Designing a minibinder against a Streptomycetaceae PNKP phosphatase domain protein

The binder covers a largely helical surface of a polynucleotide kinase PNKP phosphatase domain-containing protein from Streptomycetaceae. A nonpolar patch lies between acidic side chains, with exposed backbone groups along one edge.

Target sequence: MPRTQLPWAVFDIDGVVADVTHRLPHLAGSPQDWNAFFQHASGDVPLPEGLMLAADVGGTHEVVWFTGRPEHIRGITIDWLTAQGMPVGHLYMRPDEDDRPVSVLKAAWLTQLARERRVALVVDDNEAVAAALLTAGWPVRRATWATSSVLLQTSQAKSRT

Starting binder, 63 residues: DLEEEFVKELSPDFSKEEVEEFLRIFRRLARRYRSRRARRRLKRRMIRFLRRYHRRYGGFPLR

The predicted pose of the binder on its target:
């Protein structure tokens, strides 16, 4: 039996702690250049709202990162989060070649986390993902402080590779 | 006054524009807390985080 530990606080990365606006031109073409989009993640601008929220709740929760970013940029993602002073003890990423909607992945990951400890908070900027998880009964708070991109939010709601 | 203390403690390390943004965020986070004691703890956590960030990176880029 695990010891009593802090409840989980789950945070998305893109649009919550990382401003991805500088990468959006890579999605403007046809076909969209998803490889370039993800490979430039090291240059993301930090979002103080998300970082300060994570720092606040990190004193009373264990922080977990959920992201639709593909596994092959795990190193870039860990380095970036570490550079922002974030704990990176738990990071769930999209398996390469898994093109299921990110909401499906996140729901499965939440179910897995909930077996161990209560999930006290889920922070996500995507309207469709937040709505799906909220309907499923998770304690979702929609992050609204990043610049929204209809193109990115639509792609995040659909599977991508 | 917690806001005055917040601004005063961060001003040596951050620009006026940065401190103003952090203060807006602090106010938003503080709404979740009803007692002065809880808001004081929030203030200390935020100052600690922001000072550590400054030591490592010199500041936040403004959006």
């Amino acid at each position: 039996m695990p010891r009593t530990q802090l409840p989980w606080a789950v945070f998305d990365i893109d649009g919550v702690v990382a401003d991805v606006t500088h990468r959006l031109p890579h999605l403007a073409g046809s076909p969209q250049d998803w490889n370039a989009f993800f490979q430039h993640a090291s240059g993301d601008v930090p979002l103080p709202e998300g970082l300060m929220l994570a720092a606040d709740v990190g004193g009373t929760h264990e922080v977990v990162w959920f992201t639709g970013r593909p596994e092959h940029i795990r190193g870039i993602t860990i380095d970036w989060l570490t550079a922002q002073g974030m704990p990176v003890g738990h990071l769930y990423m999209r398996p390469d070649e898994d093109d299921r909607p990110v909401s499906v992945l996140k729901a499965a990951w939440l179910t897995q986390l909930a077996r161990e400890r209560r999930v006290a908070l889920v922070v996500d900027d995507n309207e469709a993902v937040a709505a799906a998880l909220l309907t499923a009964g998770w304690p979702v708070r929609r992050a609204t402080w990043a610049t929204s991109s209809v193109l990115l939010q639509t792609s995040q709601a659909k599977s991508r590779t | 006054d917690l806001e005055e203390e917040f601004v005063k403690e961060l001003s040596p390390d951050f620009s006026k524009e940065e401190v103003e943004e952090f203060l807006r965020i602090f106010r938003r986070l503080a709404r979740r807390y009803r007692s002065r004691r809880a808001r004081r703890r929030l203030k200390r956590r935020m100052i600690r985080f922001l000072r550590r960030y400054h030591r490592r990176y010199g500041g936040f880029p403004l959006r």

The binder lays its second and third helices across target Pro48, Leu51, Met52, Leu53 and Ala55. Its arginines pair with target Glu49 and Asp56, and its tyrosines reach Asp56, Ala83 and Gln84. All structures and binding changes here come from computation, not experiment.

Each candidate is built from and compared with the reference, the best design so far. Mutations always refer to the binder.

Candidate 1 combines p.Phe26Leu, p.Arg45Glu and p.Phe60Tyr. Phe26 has no stable target contact, Arg45 engages the side chain and backbone of target Asp56, and Phe60 rests on target Pro46, Pro48 and Leu51. Predicted binding deteriorates sharply, so the starting design stays. No reliable pose emerges. Glu45 may contribute by replacing attraction to Asp56 with repulsion.

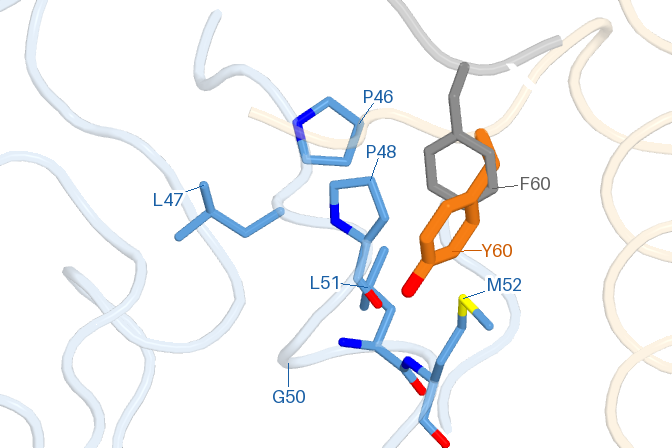
p.Phe60Tyr overlaid on the reference pose near target Pro46, Pro48 and Leu51, with the old side chain gray, the new one orange and target residues blue. The close-ups each come from a single predicted structure, whose polar contacts are dashed; the text counts only contacts that most of the models share.

Candidate 2 carries p.Ala38Gly, p.Phe49Tyr and p.Pro61Gln. Ala38 makes no lasting contact, Phe49 sits against target Leu51, Ala55 and Met86, and Pro61 touches target Val45 and Pro46. Predicted binding is much higher, and all three mutations enter the reference. Tyr49 keeps the ring's packing and adds a hydrogen bond to the backbone of target Gln84. Gln61 touches only Val45, and Gly38 makes no steady contact. The added bond is a plausible cause, though its effect is not isolated.

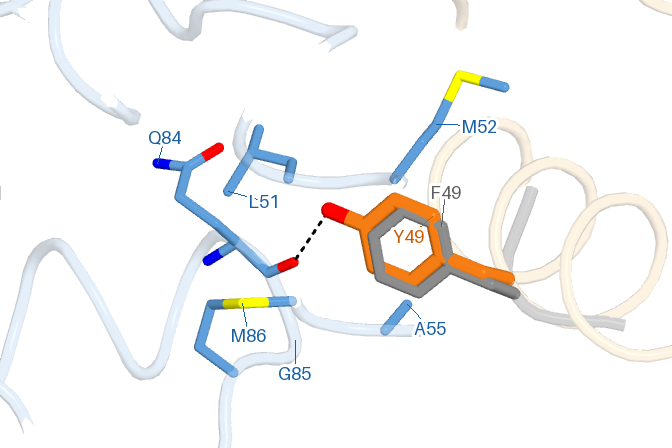
p.Phe49Tyr beside target Leu51, Ala55, Gln84 and Met86.

Candidate 3 pairs p.Glu21Tyr with p.Leu42Val. Glu21 grazes target Pro48, while Leu42 leans on target Asp56. This variant is predicted to bind far less strongly and is dropped. Tyr21 packs against Pro48 and Val42 still meets Asp56, but binder Tyr33 loses its packing on Asp56, and binder Met46 on Ala55 and Asp56. Loosening around Asp56 may outweigh the added contact.

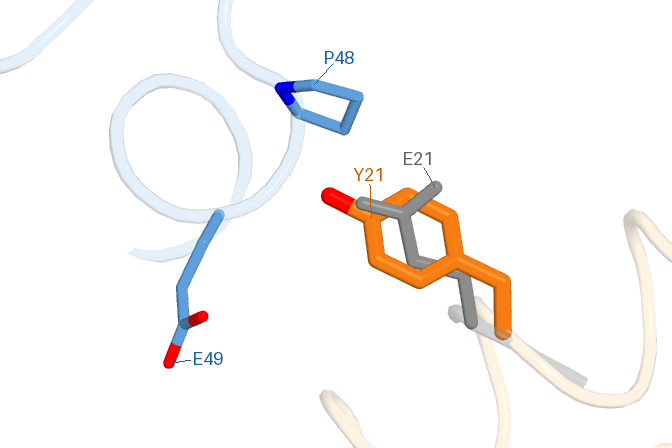
p.Glu21Tyr beside target Pro48 and Glu49.

Candidate 4 introduces p.Arg32Thr and p.Leu50Pro. Arg32 forms a salt bridge with target Asp56 but lies near the like-charged target Arg141. Leu50 touches target Met52. The prediction is a much looser binder than the reference, with no dependable pose. Proline lacks the backbone hydrogen needed within a helix, so Pro50 may distort the third helix.

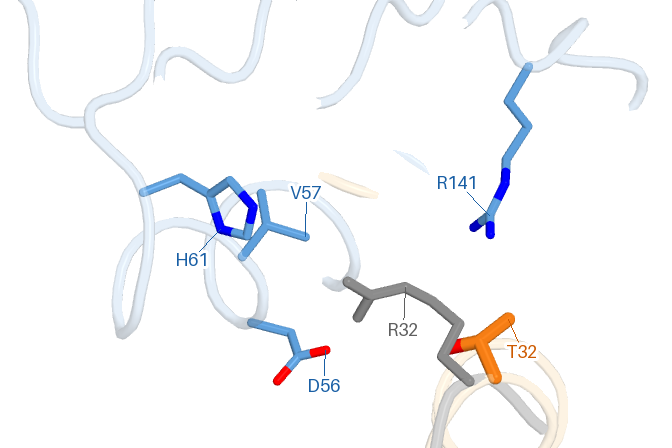
p.Arg32Thr overlaid on the reference pose near target Asp56 and Arg141.

Candidate 5 carries p.Ile25Trp and p.Met46Ser. Ile25 fits against target Pro48, Glu49 and Met52, and Met46 spans target Met52, Ala55 and Asp56. Modelled binding deteriorates greatly, and the binder cannot be placed with confidence. Tryptophan may crowd its site, while small, polar serine may leave Met52 poorly covered.

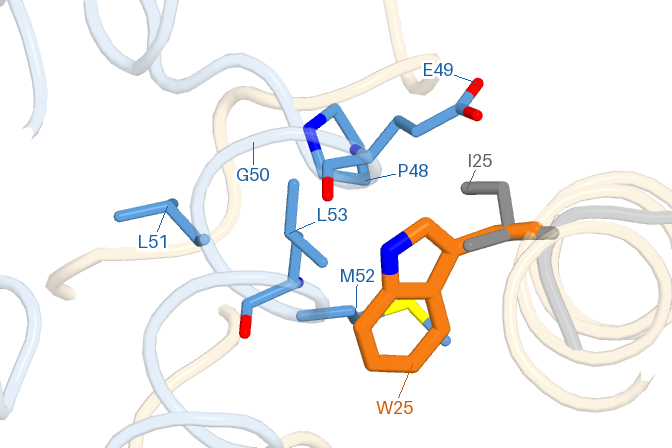
p.Ile25Trp overlaid on the reference pose near target Pro48, Glu49 and Met52.

Candidate 6 combines p.Phe22Tyr, p.Ile25Lys and p.Tyr53His. Phe22 and Ile25 both cover target Pro48 and Met52, with Ile25 also touching Glu49. Tyr53 contacts target Pro46 and hydrogen-bonds to Gln84. Computed binding is far lower. The binder adopts a different pose, where Tyr22 and Lys25 have no steady contact and His53 hydrogen-bonds to target Asp56. Adding polarity over the nonpolar patch probably disfavors the original arrangement.

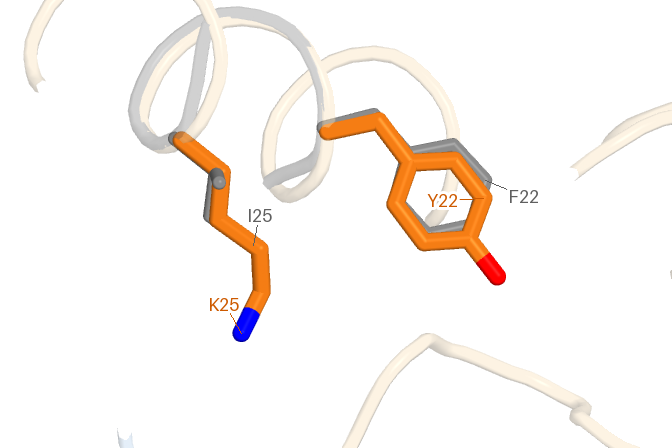
p.Ile25Lys and p.Phe22Tyr, with the old binder overlaid on the new pose and no target residue near enough to draw.

Candidate 7 brings together p.Ile25Met, p.Tyr49Asn and p.Tyr53Trp. Ile25 lies on target Pro48, Glu49 and Met52, Tyr49 covers target Leu51, Ala55 and Met86, and both tyrosines hydrogen-bond to target Gln84. The variant is expected to bind much less strongly, and its placement is uncertain. Asparagine is likely too short to replace Tyr49, and tryptophan lacks the hydroxyl of Tyr53.

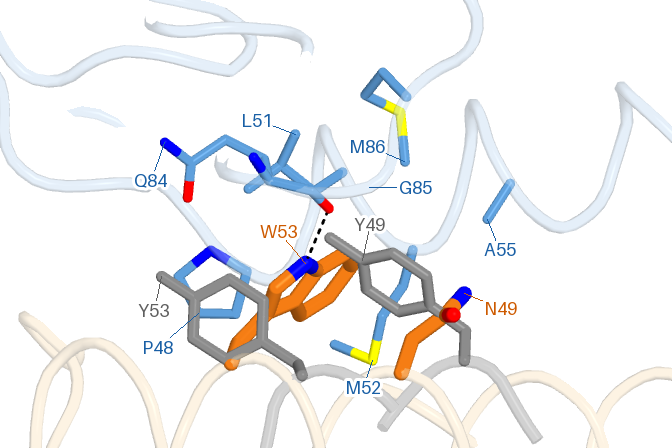
p.Tyr49Asn and p.Tyr53Trp near target Leu51, Ala55, Gln84 and Met86.

Candidate 8 pairs p.Lys43Leu with p.Tyr49Phe. Lys43 has no regular target partner, whereas Tyr49 combines nonpolar packing with its bond to the target Gln84 backbone. The model predicts a far looser binder. Leu43 also lacks a partner. Phe49 retains the packing and adds target Met52, but cannot form the hydrogen bond. This points toward the hydroxyl, although an indirect effect of Leu43 remains possible.

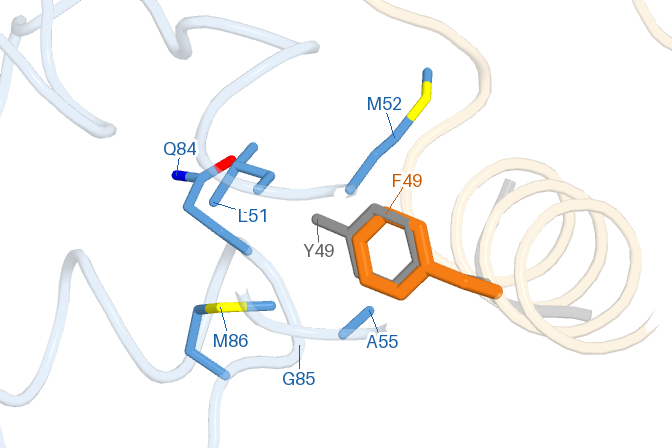
p.Tyr49Phe beside target Leu51, Met52, Ala55 and Gln84.

Candidate 9 combines p.Tyr33Ile with p.Tyr49Phe. Each tyrosine both packs and hydrogen-bonds, Tyr33 at target Asp56 and Tyr49 between target Leu51 and Gln84. Predicted binding deteriorates markedly. Phe49 keeps only its packing, Ile33 loses steady contact, and the pose shifts. Binder Arg32 and Met46 also let go of Asp56, and Met46 leaves target Ala55. The tyrosines may together hold the binder in register.

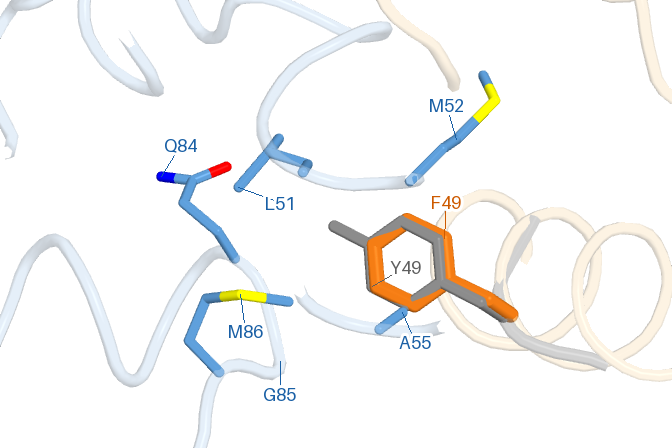
p.Tyr49Phe near target Leu51, Ala55, Gln84 and Met86.

Candidate 10 introduces p.Met46Ala and p.Tyr57Ile. Met46 covers target Met52, Ala55 and Asp56, while Tyr57 rests on target Ala83 and hydrogen-bonds to its backbone. Expected binding is much lower, with no trustworthy pose. Alanine offers little surface to Met52, and isoleucine cannot supply the side-chain hydrogen bond. Either loss could matter.

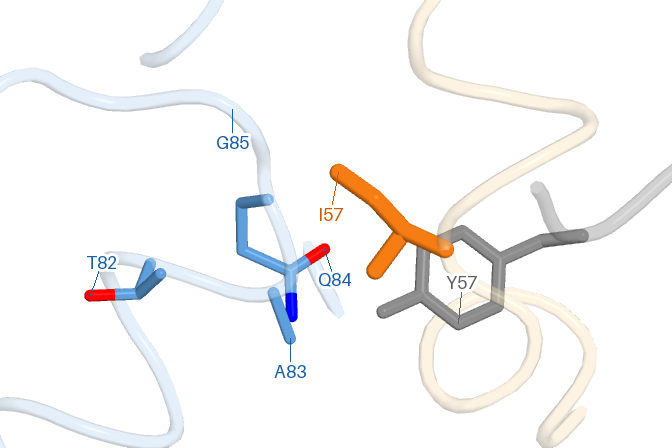
p.Tyr57Ile overlaid on the reference pose near target Ala83 and Gln84.

Candidate 11 carries p.Phe22Leu, p.Arg32Gly and p.Tyr33Ile. Phe22 touches target Pro48 and Met52, and both Arg32 and Tyr33 engage target Asp56. This variant is predicted to bind far more weakly and finds no convincing pose. Removing neighboring polar partners of Asp56 while shrinking a nonpolar contact may weaken both ends of the second helix.

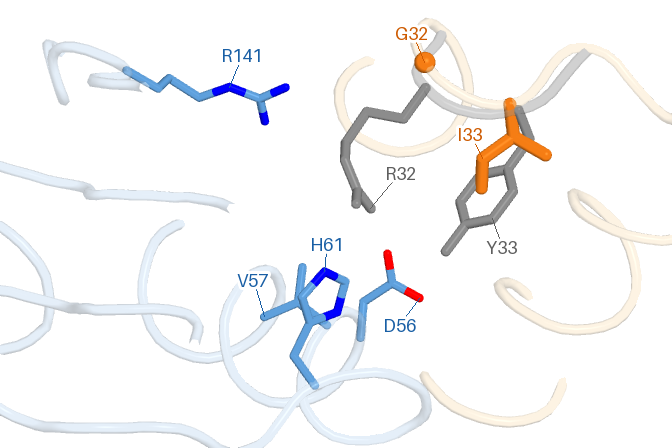
p.Arg32Gly and p.Tyr33Ile overlaid on the reference pose near target Asp56 and Arg141.

Candidate 12 pairs p.Tyr49Thr with p.Gln61Lys. Tyr49 reaches across target Leu51, Ala55 and Met86 to the Gln84 backbone, and Gln61 touches target Val45. The prediction is much looser binding, with the pose unresolved. Threonine has a hydroxyl but presumably lacks the reach and packing surface of tyrosine.

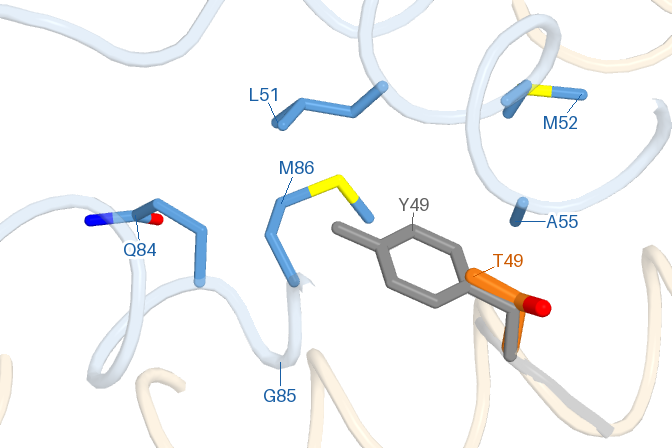
p.Tyr49Thr overlaid on the reference pose near target Leu51, Gln84 and Met86.

Candidate 13 combines p.Arg45Asp, p.Arg56Leu and p.Phe60Ile. Arg45 grips target Asp56, Arg56 brushes target Thr82 and Ala83, and Phe60 covers target Pro46, Pro48 and Leu51. Computed binding deteriorates steeply, leaving no reliable pose. As in candidate 1, an acid at position 45 probably repels Asp56, although both candidates also alter Phe60.

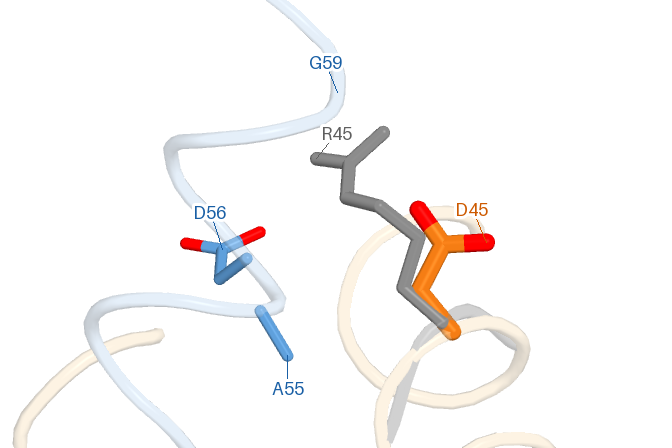
p.Arg45Asp overlaid on the reference pose near target Ala55, Asp56 and Gly59.

Candidate 14 introduces p.Ile25Asn, p.Tyr33Lys and p.Arg52Met. Ile25 contacts target Pro48, Glu49 and Met52, Tyr33 bonds to target Asp56, and Arg52 has no stable partner. Predicted binding is far lower, and no clear pose appears. Polar asparagine likely suits the nonpolar patch poorly. Lysine could pair with Asp56 but lacks tyrosine's flat packing face.

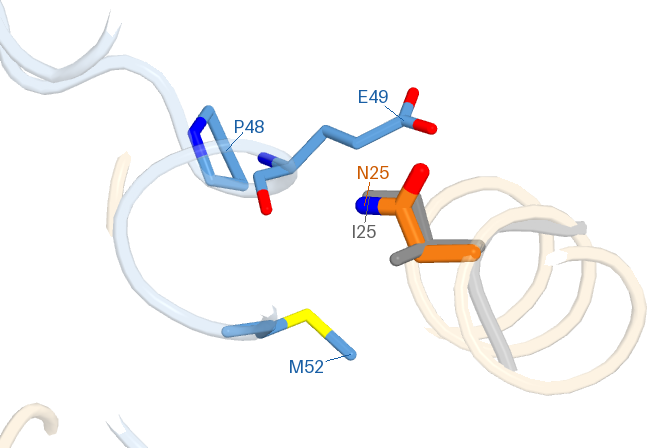
p.Ile25Asn overlaid on the reference pose near target Pro48, Glu49 and Met52.

Candidate 15 pairs p.Leu29Ile with p.Met46Val. Leu29 lies against target Met52 and Leu53, and Met46 against target Met52, Ala55 and Asp56. The variant is predicted to bind more strongly, and both mutations join the reference. Ile29 keeps the same partners, while Val46 touches only Met52. Binder Arg28 gains packing on target Glu49, and binder Tyr49 on target Gly85, but the Arg32 salt bridge disappears. Compact branched side chains may let the helices settle more snugly, though the contacts alone do not explain the gain.

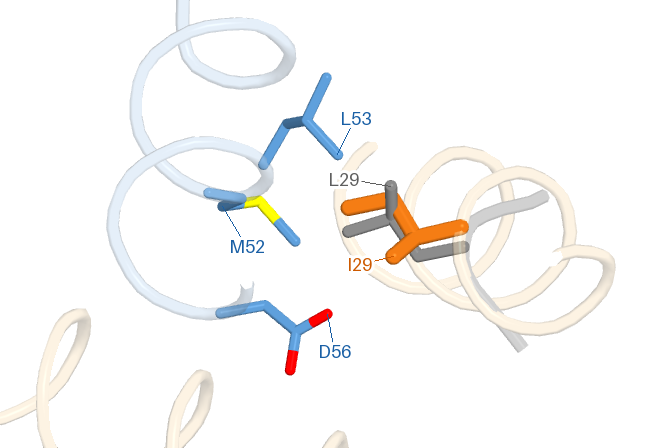
p.Leu29Ile beside target Met52, Leu53 and Asp56.

Candidate 16 carries p.Arg45Lys, p.Leu50Glu and p.Tyr53Arg. Arg45 holds target Asp56, Leu50 touches target Met52, and Tyr53 packs against and hydrogen-bonds to target Gln84. The model predicts a far looser binder without a dependable pose, so the reference stands. Lysine keeps the charge but may not reproduce arginine's bonding geometry, and Glu50 would place a charge against nonpolar Met52.

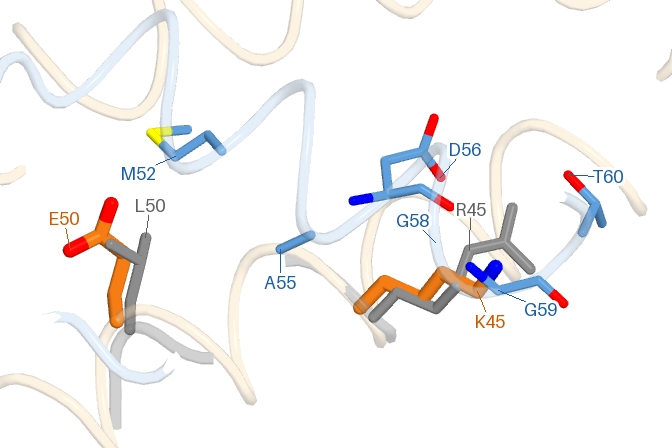
p.Arg45Lys and p.Leu50Glu overlaid on the reference pose near target Met52 and Asp56.

The best design is candidate 15, carrying p.Leu29Ile, p.Ala38Gly, p.Met46Val, p.Phe49Tyr and p.Pro61Gln. It is predicted to bind far better than the starting design, with a confidently modelled interface.

Final sequence: DLEEEFVKELSPDFSKEEVEEFLRIFRRIARRYRSRRGRRRLKRRVIRYLRRYHRRYGGFQLR

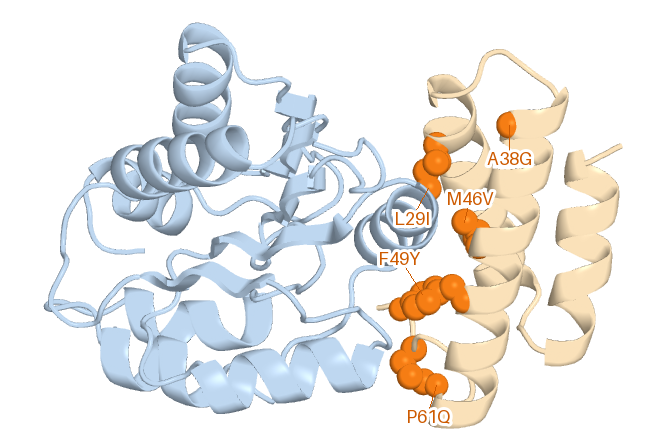
The final complex, with the target pale blue, the binder pale orange and side chains that differ from the start as orange spheres.

Because mutations were tested in groups, the preferences at individual positions are inferences. The predictions favor a close-fitting nonpolar cover for target Met52, supplied by binder Phe22, Ile25, Ile29, Val46 and Leu50, with Phe60 over target Pro46 and Pro48. Fit appears to matter more than bulk.

Around that core, they favor binder Arg28 at target Glu49, and binder Arg45, Tyr33 and Leu42 at target Asp56. The Arg32 salt bridge appears dispensable. Tyrosines at binder positions 49, 53 and 57 suit the edge at target Ala83 and Gln84, where they both pack and hydrogen-bond, and every candidate that replaces Tyr49 is predicted to be much weaker.

The predictions disfavor acids at binder position 45, polar or oversized residues over Met52, alanine or serine at position 46, proline within the third helix, and loss of the interface tyrosines.